A tryptophan sits at one side of this binding site on a bacterial GCN5 N-acetyltransferase, against the last helix of a 66-residue minibinder. All structures and outcomes here are computed predictions of the interface, and none has been checked by experiment.

Target sequence: MSIVLEPIDPRGSDRDRLIEFFSENAFPFHANSGSRTPEQAAAFVDSAGFVGDGGAAFWVVDTECGRVGLVRFDDLGDDTPMFDLRLDERHRGRGLGVPTLRAVTDHLFTTTSANRFEGQTREDNIAMRTVFVRAGWSKEAHHRRAWPVGDGEARDAVGYAILREEWETGNSVPVRWDDFRA

Starting binder: GVIVDRDVVYKIIREDLNITVDELVEKYIKSDSFQKVYGIPDEETYKETRYKVKVLYHIALKSVEI

A model of the two together, with the target as the first chain:
């Protein structure tokens, strides 16, 4: 198993594949958690919000399974780029998380000068949180009740990051929680 | 430090799920909530606001999930 990132051209040959991806999958940890209609997916893919200025999108390709998902990078020229990673429903829960996050991280640090890379996930997305930890990322934020879920109780969100020096050395730089006395 | 009004940010997001992060920041900075406290932001205030709004944007629209 090897993960490769293949550039996406959302205005060209990949447009129909993207529409299919977003209409055939649900993403339960997002504001629009259900599958989009093909018309809604087209509007999303065609929008400036799909890949913003300074961003880029890639298919996540497993050498054995083919296209298993996508990654969207935001703010590649910023001090803290961020990303969105989504796997096709058919490929979830199959051990692709850590290899994928490692490939995404390698791409970010080899193609930019950024010193840190950050992602956000819902507190209750245990699978993604496990992948962050196993790939050597650190929890840097816990946003209590940051995202309301309909008319229910607001959900927590958590932020994970990895530093360039951690990526280069393989060593962890500890997050200094409680580093002073009030 | 800048305190971001999450309810206002998420209201803007719910009105346009296809919004860019820069459009979101622009709309938020122009909101009554932000203007009443910070007015027209200087560079430091703008950068801190943009980072915090970008975090909320990713929580809502570009969360990492597998």
């Amino acid at each position: 198993m090897s993960i490769v990132l293949e550039p996406i051209d959302p205005r060209g040959s990949d447009r129909d594949r993207l529409i299919e991806f977003f209409s055939e999958n649900a993403f339960p940890f997002h504001a629009n958690s259900g599958s989009r209609t093909p018309e809604q997916a087209a509007a999303f893919v065609d929008s400036a919000g799909f890949v913003g200025d300074g961003g880029a999108a890639f298919w996540v390709v497993d050498t054995e399974c083919g296209r298993v998902g996508l990654v969207r990078f935001d703010d590649l020229g910023d001090d803290t780029p961020m990303f969105d990673l989504r796997l096709d429903e058919r490929h979830r829960g199959r051990g692709l998380g850590v290899p994928t996050l490692r490939a995404v991280t390698d791409h970010l640090f080899t193609t930019t000068s950024a010193n840190r890379f950050e992602g956000q996930t819902r507190e209750d997305n245990i699978a993604m949180r496990t992948v962050f930890v196993r790939a050597g990322w650190s929890k840097e934020a816990h946003h209590r009740r940051a995202w309301p879920v309909g008319d229910g109780e607001a959900r927590d969100a958590v932020g994970y990051a990895i530093l360039r020096e951690e990526w280069e050395t393989g060593n962890s730089v500890p997050v200094r929680w409680d580093d002073f006395r009030a | 430090g800048v305190i971001v009004d999450r309810d206002v940010v998420y209201k803007i997001i719910r009105e346009d799920l296809n919004i860019t992060v820069d459009e979101l920041v622009e709309k938020y900075i122009k909101s009554d909530s932000f203007q009443k406290v910070y007015g027209i932001p200087d560079e430091e205030t703008y950068k801190e606001t943009r980072y915090k709004v970008k975090v909320l944007y990713h929580i809502a629209l570009k969360s990492v999930e597998i």

Each candidate is made from the reference, the best design so far, and compared with it.

## Candidate 1: Y57I/H58V/S63T

Y57I/H58V/S63T is predicted to diminish binding sharply. In the reference, binder H58 hydrogen-bonds to target D74 and lies against M82, F83 and Q120. Binder S63 meets target H30, while binder Y57 is peripheral. The candidate cannot be placed reliably on the target. Losing the histidine is a plausible cause, but the three substitutions cannot be separated.

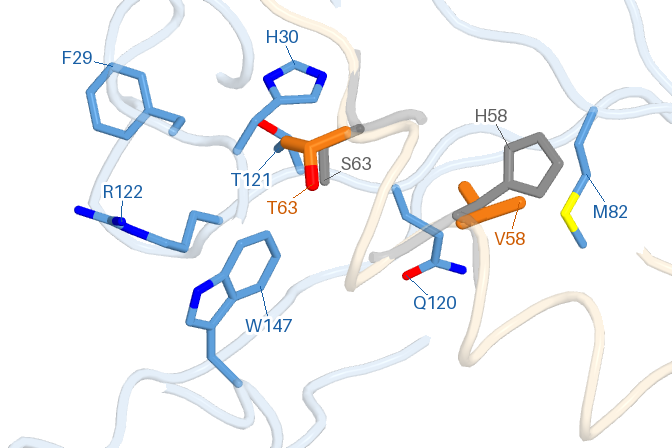
S63T and H58V, with old side chains gray, new ones orange and target residues, including H30, M82 and Q120, blue. The close-ups each come from a single predicted structure, whose polar contacts are dashed; the discussion ignores those that don't recur across predictions.

## Candidate 2: V64A

V64A is a predicted loss. The valine nestles among target F83, L85, G119, M128 and F132, with backbone hydrogen bonds to Q120 and T121. Alanine keeps only the M128 contact, and new bonds from binder S63 to target F29 and L85 apparently fail to compensate.

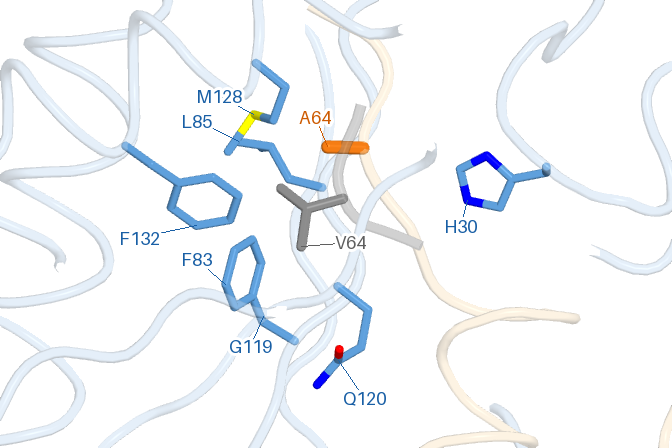
V64A among target F83, L85, M128 and F132.

## Candidate 3: K62N

K62N is predicted to be tolerated, leaving the reference unchanged. Lysine forms a salt bridge with target D74 and a hydrogen bond to the G49 backbone, but sits near positively charged R72. Asparagine gives up both bonds and hydrogen-bonds to R72 instead, so the effects may cancel.

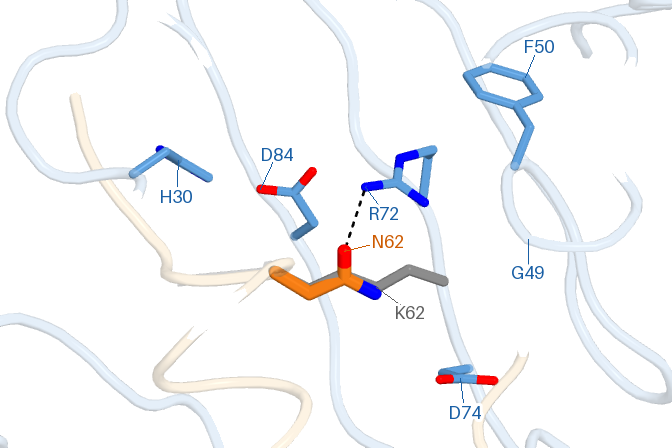
K62N beside target G49, R72, D74 and D84.

## Candidate 4: S63P

S63P is predicted to boost binding and enters the reference. In the loop after binder helix 4, proline retains serine's contacts with target H30 and also reaches W147, although binder L61 loses its backbone bond to target R86. Nonpolar contact with the tryptophan and a stiffer loop could both contribute.

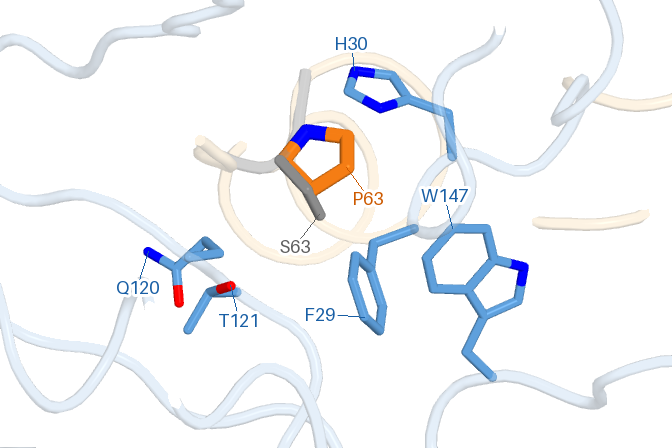
S63P with target H30 and W147.

## Candidate 5: R50M

R50M is far inferior by the score. The arginine, on helix 4, forms a salt bridge with target D75, whereas methionine finds no lasting partner. Binder P63 also loses its backbone bond to target H30. This acidic patch seems to need a positive charge opposite it.

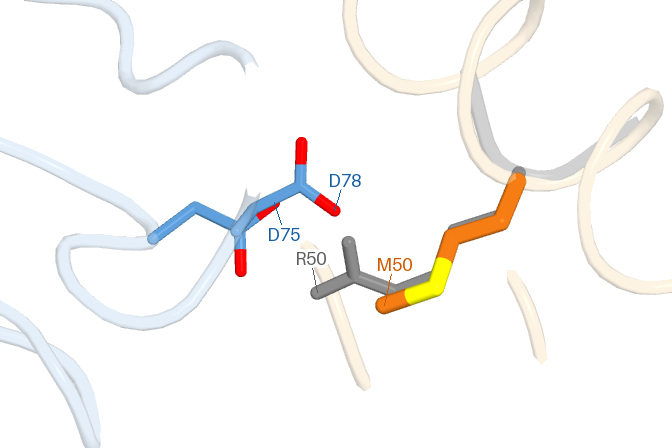
R50M near target D75 and D78.

## Candidate 6: K62Q

K62Q brings a large predicted loss. Glutamine still rests against target R72 and D84, but the bonds to D74 and G49 disappear. Unlike asparagine, it makes no hydrogen bond to R72 in exchange, which may be why the longer amide fares worse.

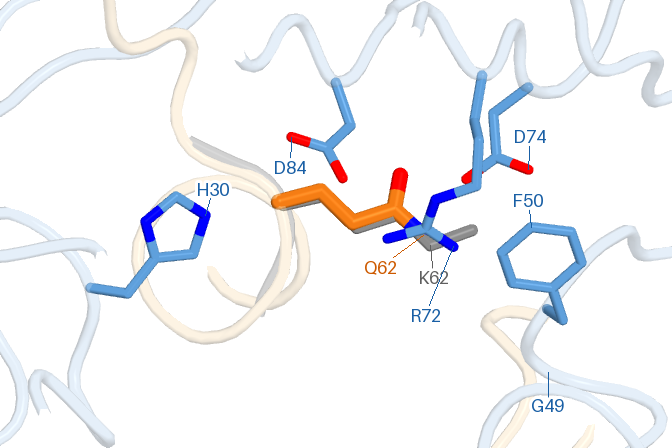
K62Q beside target R72, D74 and D84.

## Candidate 7: K54P

K54P is predicted to be severely damaging. The lysine pairs with target D75 and D78, hydrogen-bonds to the T80 backbone and touches M82. With proline, no dependable binding arrangement emerges. It removes the charge and probably distorts helix 4, since proline cannot donate a helical hydrogen bond.

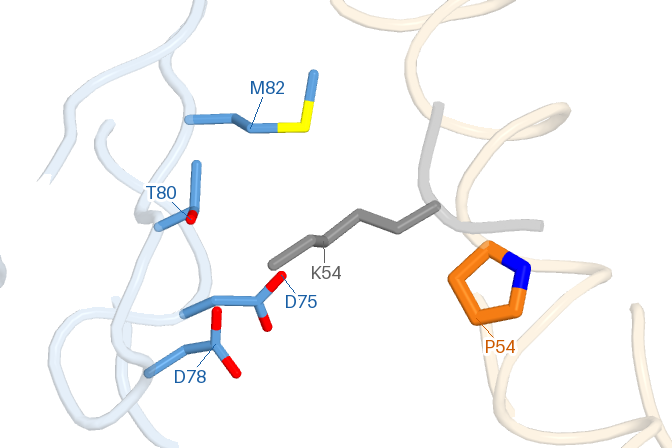
K54P facing target D75, D78, T80 and M82.

## Candidate 8: K62N

K62N, now on the reference carrying P63, is inferior by the score. Asparagine hydrogen-bonds to target R72 and D74, replacing lysine's salt bridge and bond to G49, and binder A60 gains contact with target P148. These contacts do not explain why a previously neutral exchange now carries a cost.

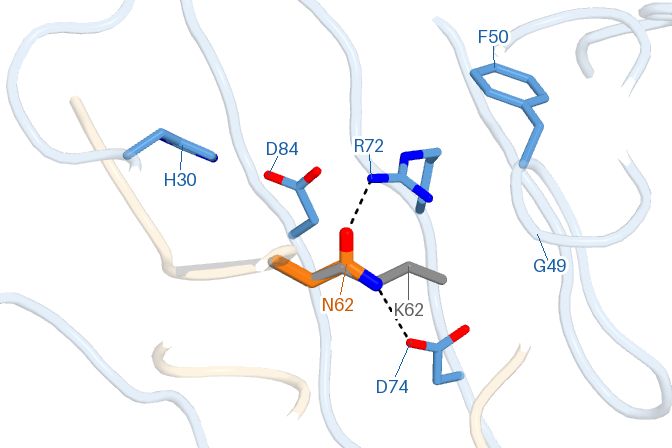
K62N with target H30, R72, D74 and D84.

## Candidate 9: A60Y

A60Y is predicted to be advantageous and is carried forward. Near the end of helix 4, alanine only grazes target A31 and W147. Tyrosine settles against A31 and P148, probably covering surface that a methyl group cannot reach. Elsewhere, binder E65 gains a hydrogen bond to the target backbone at H30, and binder R6 loses one at target R144.

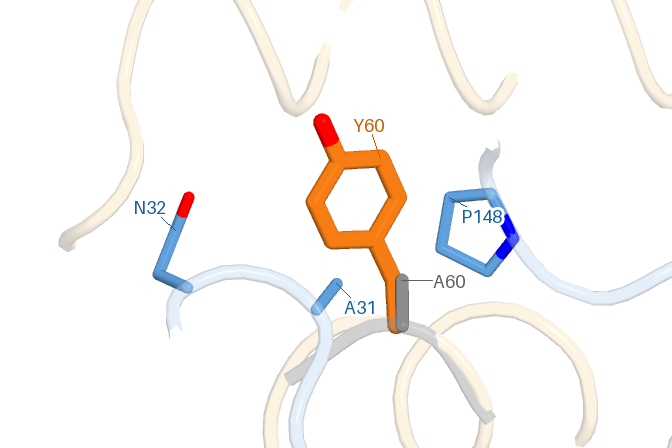
A60Y next to target A31, N32 and P148.

## Candidate 10: K62N

With Y60 and P63 in the binder, K62N leaves predicted binding about level and is not retained. Asparagine again trades lysine's salt bridge for hydrogen bonds to target R72 and D74. Binder I59 shifts from target H143 to A146, and binder P63 loses its bond to target H30.

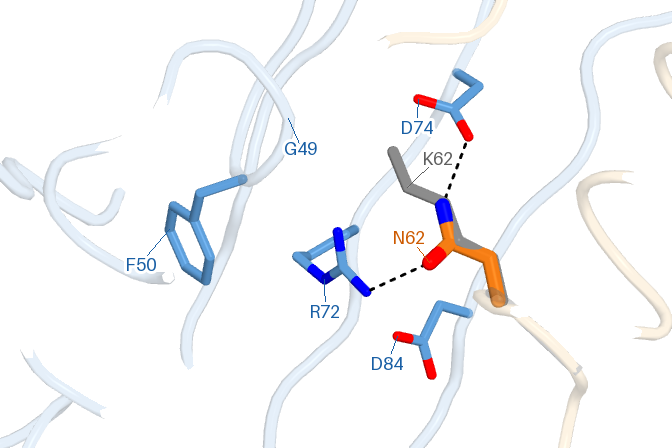
K62N amid target G49, F50, R72, D74 and D84.

## Candidate 11: V21L/K62N/V64A

V21L/K62N/V64A is superior by the score and becomes the reference. On helix 2, L21 brushes target D75, where valine had no stable contact. Binder N62 hydrogen-bonds to target R72, removing the clash of charges. Binder A64 this time holds target F83, M128 and F132 and keeps the backbone bonds to Q120 and T121. Binder H58 gains a bond to the target F83 backbone and contact with Q120, though some contacts elsewhere disappear.

Alone, K62N is neutral or unfavorable, and V64A is unfavorable in the starting design. V21L is never isolated, so the gain belongs to the combination in this background.

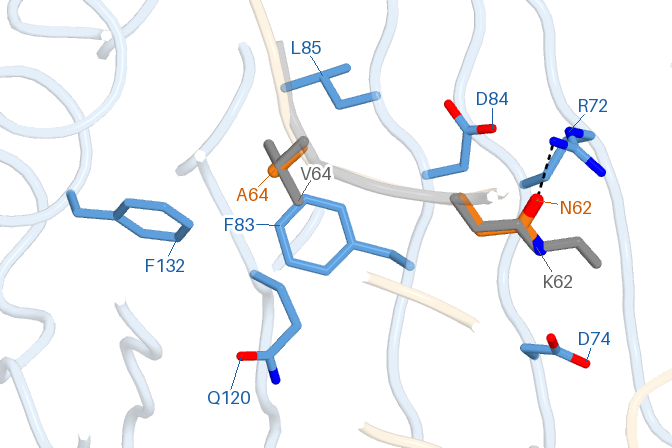
V64A and K62N with target R72, F83, D84 and F132.

## Candidate 12: L61F

L61F is predicted to diminish binding. At the end of helix 4, both residues bond to target H30 and R86 through the backbone. The ring adds no contact of its own and may shift the binder: P63 gains target T121, but V55 loses target H143, and binder N18 and H58 lose bonds to the target backbone.

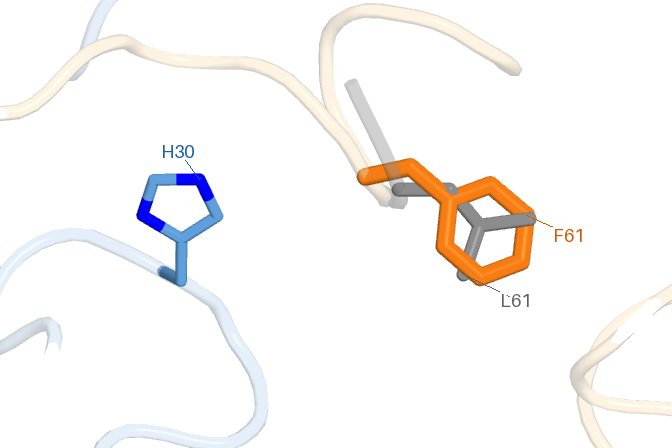
L61F beside target H30.

## Candidate 13: Y57R/N62W/A64G

For Y57R/N62W/A64G, the predicted loss is large. Binder R57 gains a salt bridge with target D74, and the tryptophan spreads over target R72, F73, D74, F83 and D84, without asparagine's hydrogen bond. Glycine abandons the hydrophobic pocket, making only a backbone bond to target N125. A displaced tail could outweigh the new contacts, but no single substitution can be blamed.

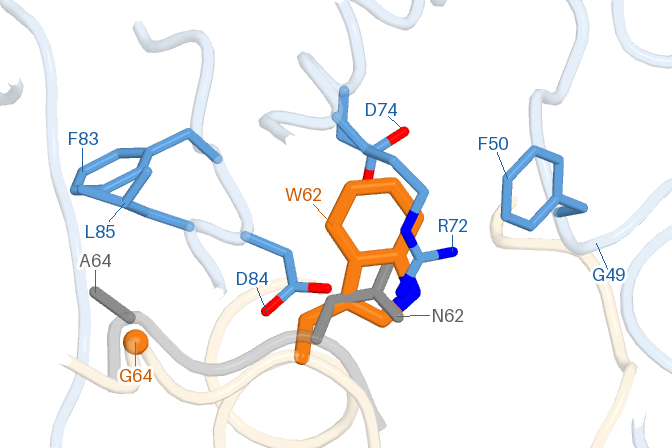
N62W and A64G with target R72, D74, F83 and D84.

## Candidate 14: N62D

N62D is predicted to be damaging. Aspartate turns the hydrogen bond with target R72 into a salt bridge, but brings negative charge close to D84. Binder H58 also loses its bond to target F83. With both charges nearby on the target, attraction probably comes at the price of repulsion.

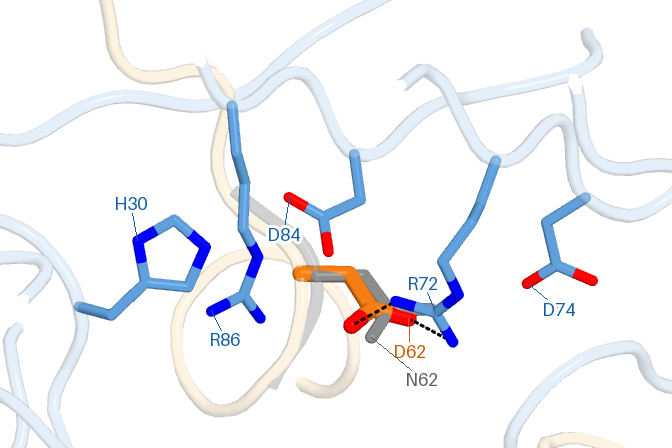
N62D near target R72, D74 and D84.

## Candidate 15: I59L

I59L is predicted to diminish binding greatly. From helix 4, isoleucine touches target Q120, A146, W147 and A157. Leucine loses A146 and W147, and binder H58 and L61 each lose a hydrogen bond. The side chains are the same size, so the fit appears to depend on where they branch.

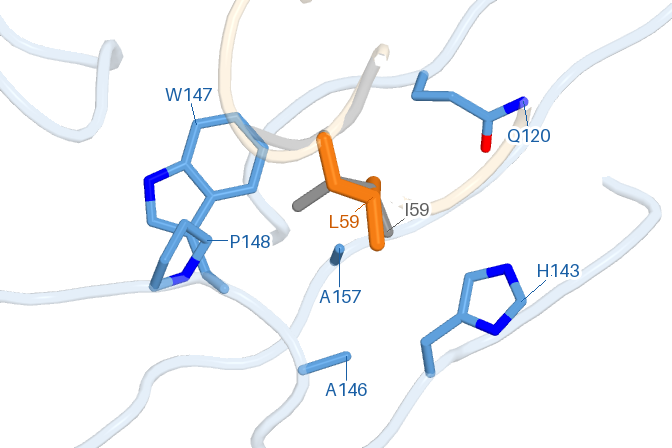
I59L among target Q120, A146, W147 and A157.

## Candidate 16: L61Y

L61Y comes out far inferior by the score. The backbone bond to target H30 survives but the one to R86 does not, and binder H58 loses its hold on target F83 and Q120. As with phenylalanine, a ring here seems to unsettle neighboring contacts.

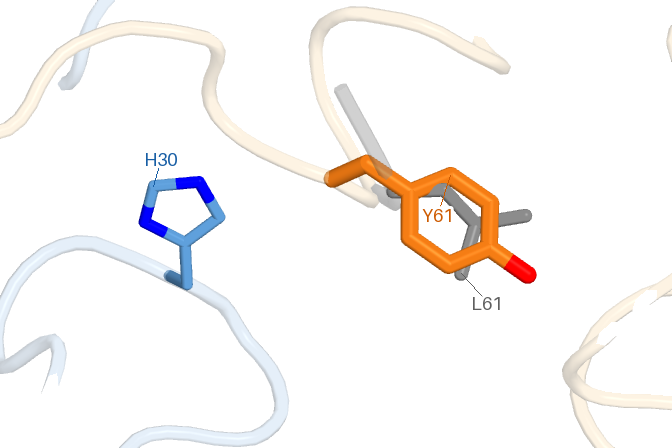
L61Y next to target H30.

## Candidate 17: I19L

I19L is predicted to be tolerated, without displacing the reference. Either side chain in this binder loop merely skims target G49, so branching probably matters little here. Binder E65 picks up contact with target F29 to no evident effect.

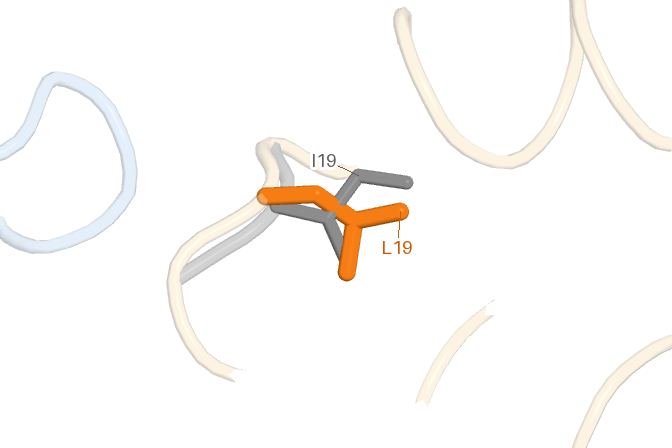
I19L, with no target residue close enough to be drawn.

## The final design

The best design is candidate 11, which carries V21L/A60Y/K62N/S63P/V64A. It is far superior to the start by the score, and its interface is modelled with confidence.

Final binder: GVIVDRDVVYKIIREDLNITLDELVEKYIKSDSFQKVYGIPDEETYKETRYKVKVLYHIYLNPAEI

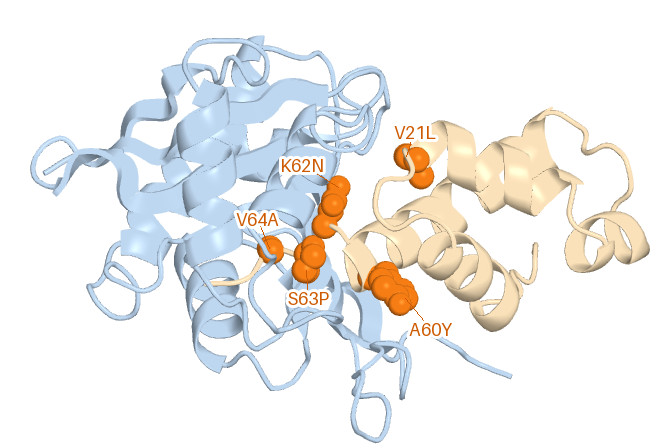
The final complex, with the target pale blue, the binder pale orange and side chains that differ from the start as orange spheres.

## What this target wants

The predictions favor an intact helix 4 with positive side chains at binder positions 50 and 54, facing the acidic patch of target D75 and D78. They favor isoleucine at 59 against target A146 and W147, and tyrosine at 60 against target A31 and P148. Binder H58 is well connected around target D74 and F83, though it is never changed alone.

In the binder's tail, the preferred combination has a short neutral amide at 62 beside target R72, proline at 63 against target H30 and W147, and a small nonpolar residue at 64 toward target F83, M128 and F132. The choices at 62 and 64 improve the prediction only together with V21L in the candidates examined. Binder E65 and I66, both unvaried, extend the interface along target L85.

The predictions argue against removing the charge at binder position 50, proline at 54, leucine at 59, aromatic rings at 61, and glutamine or aspartate at 62.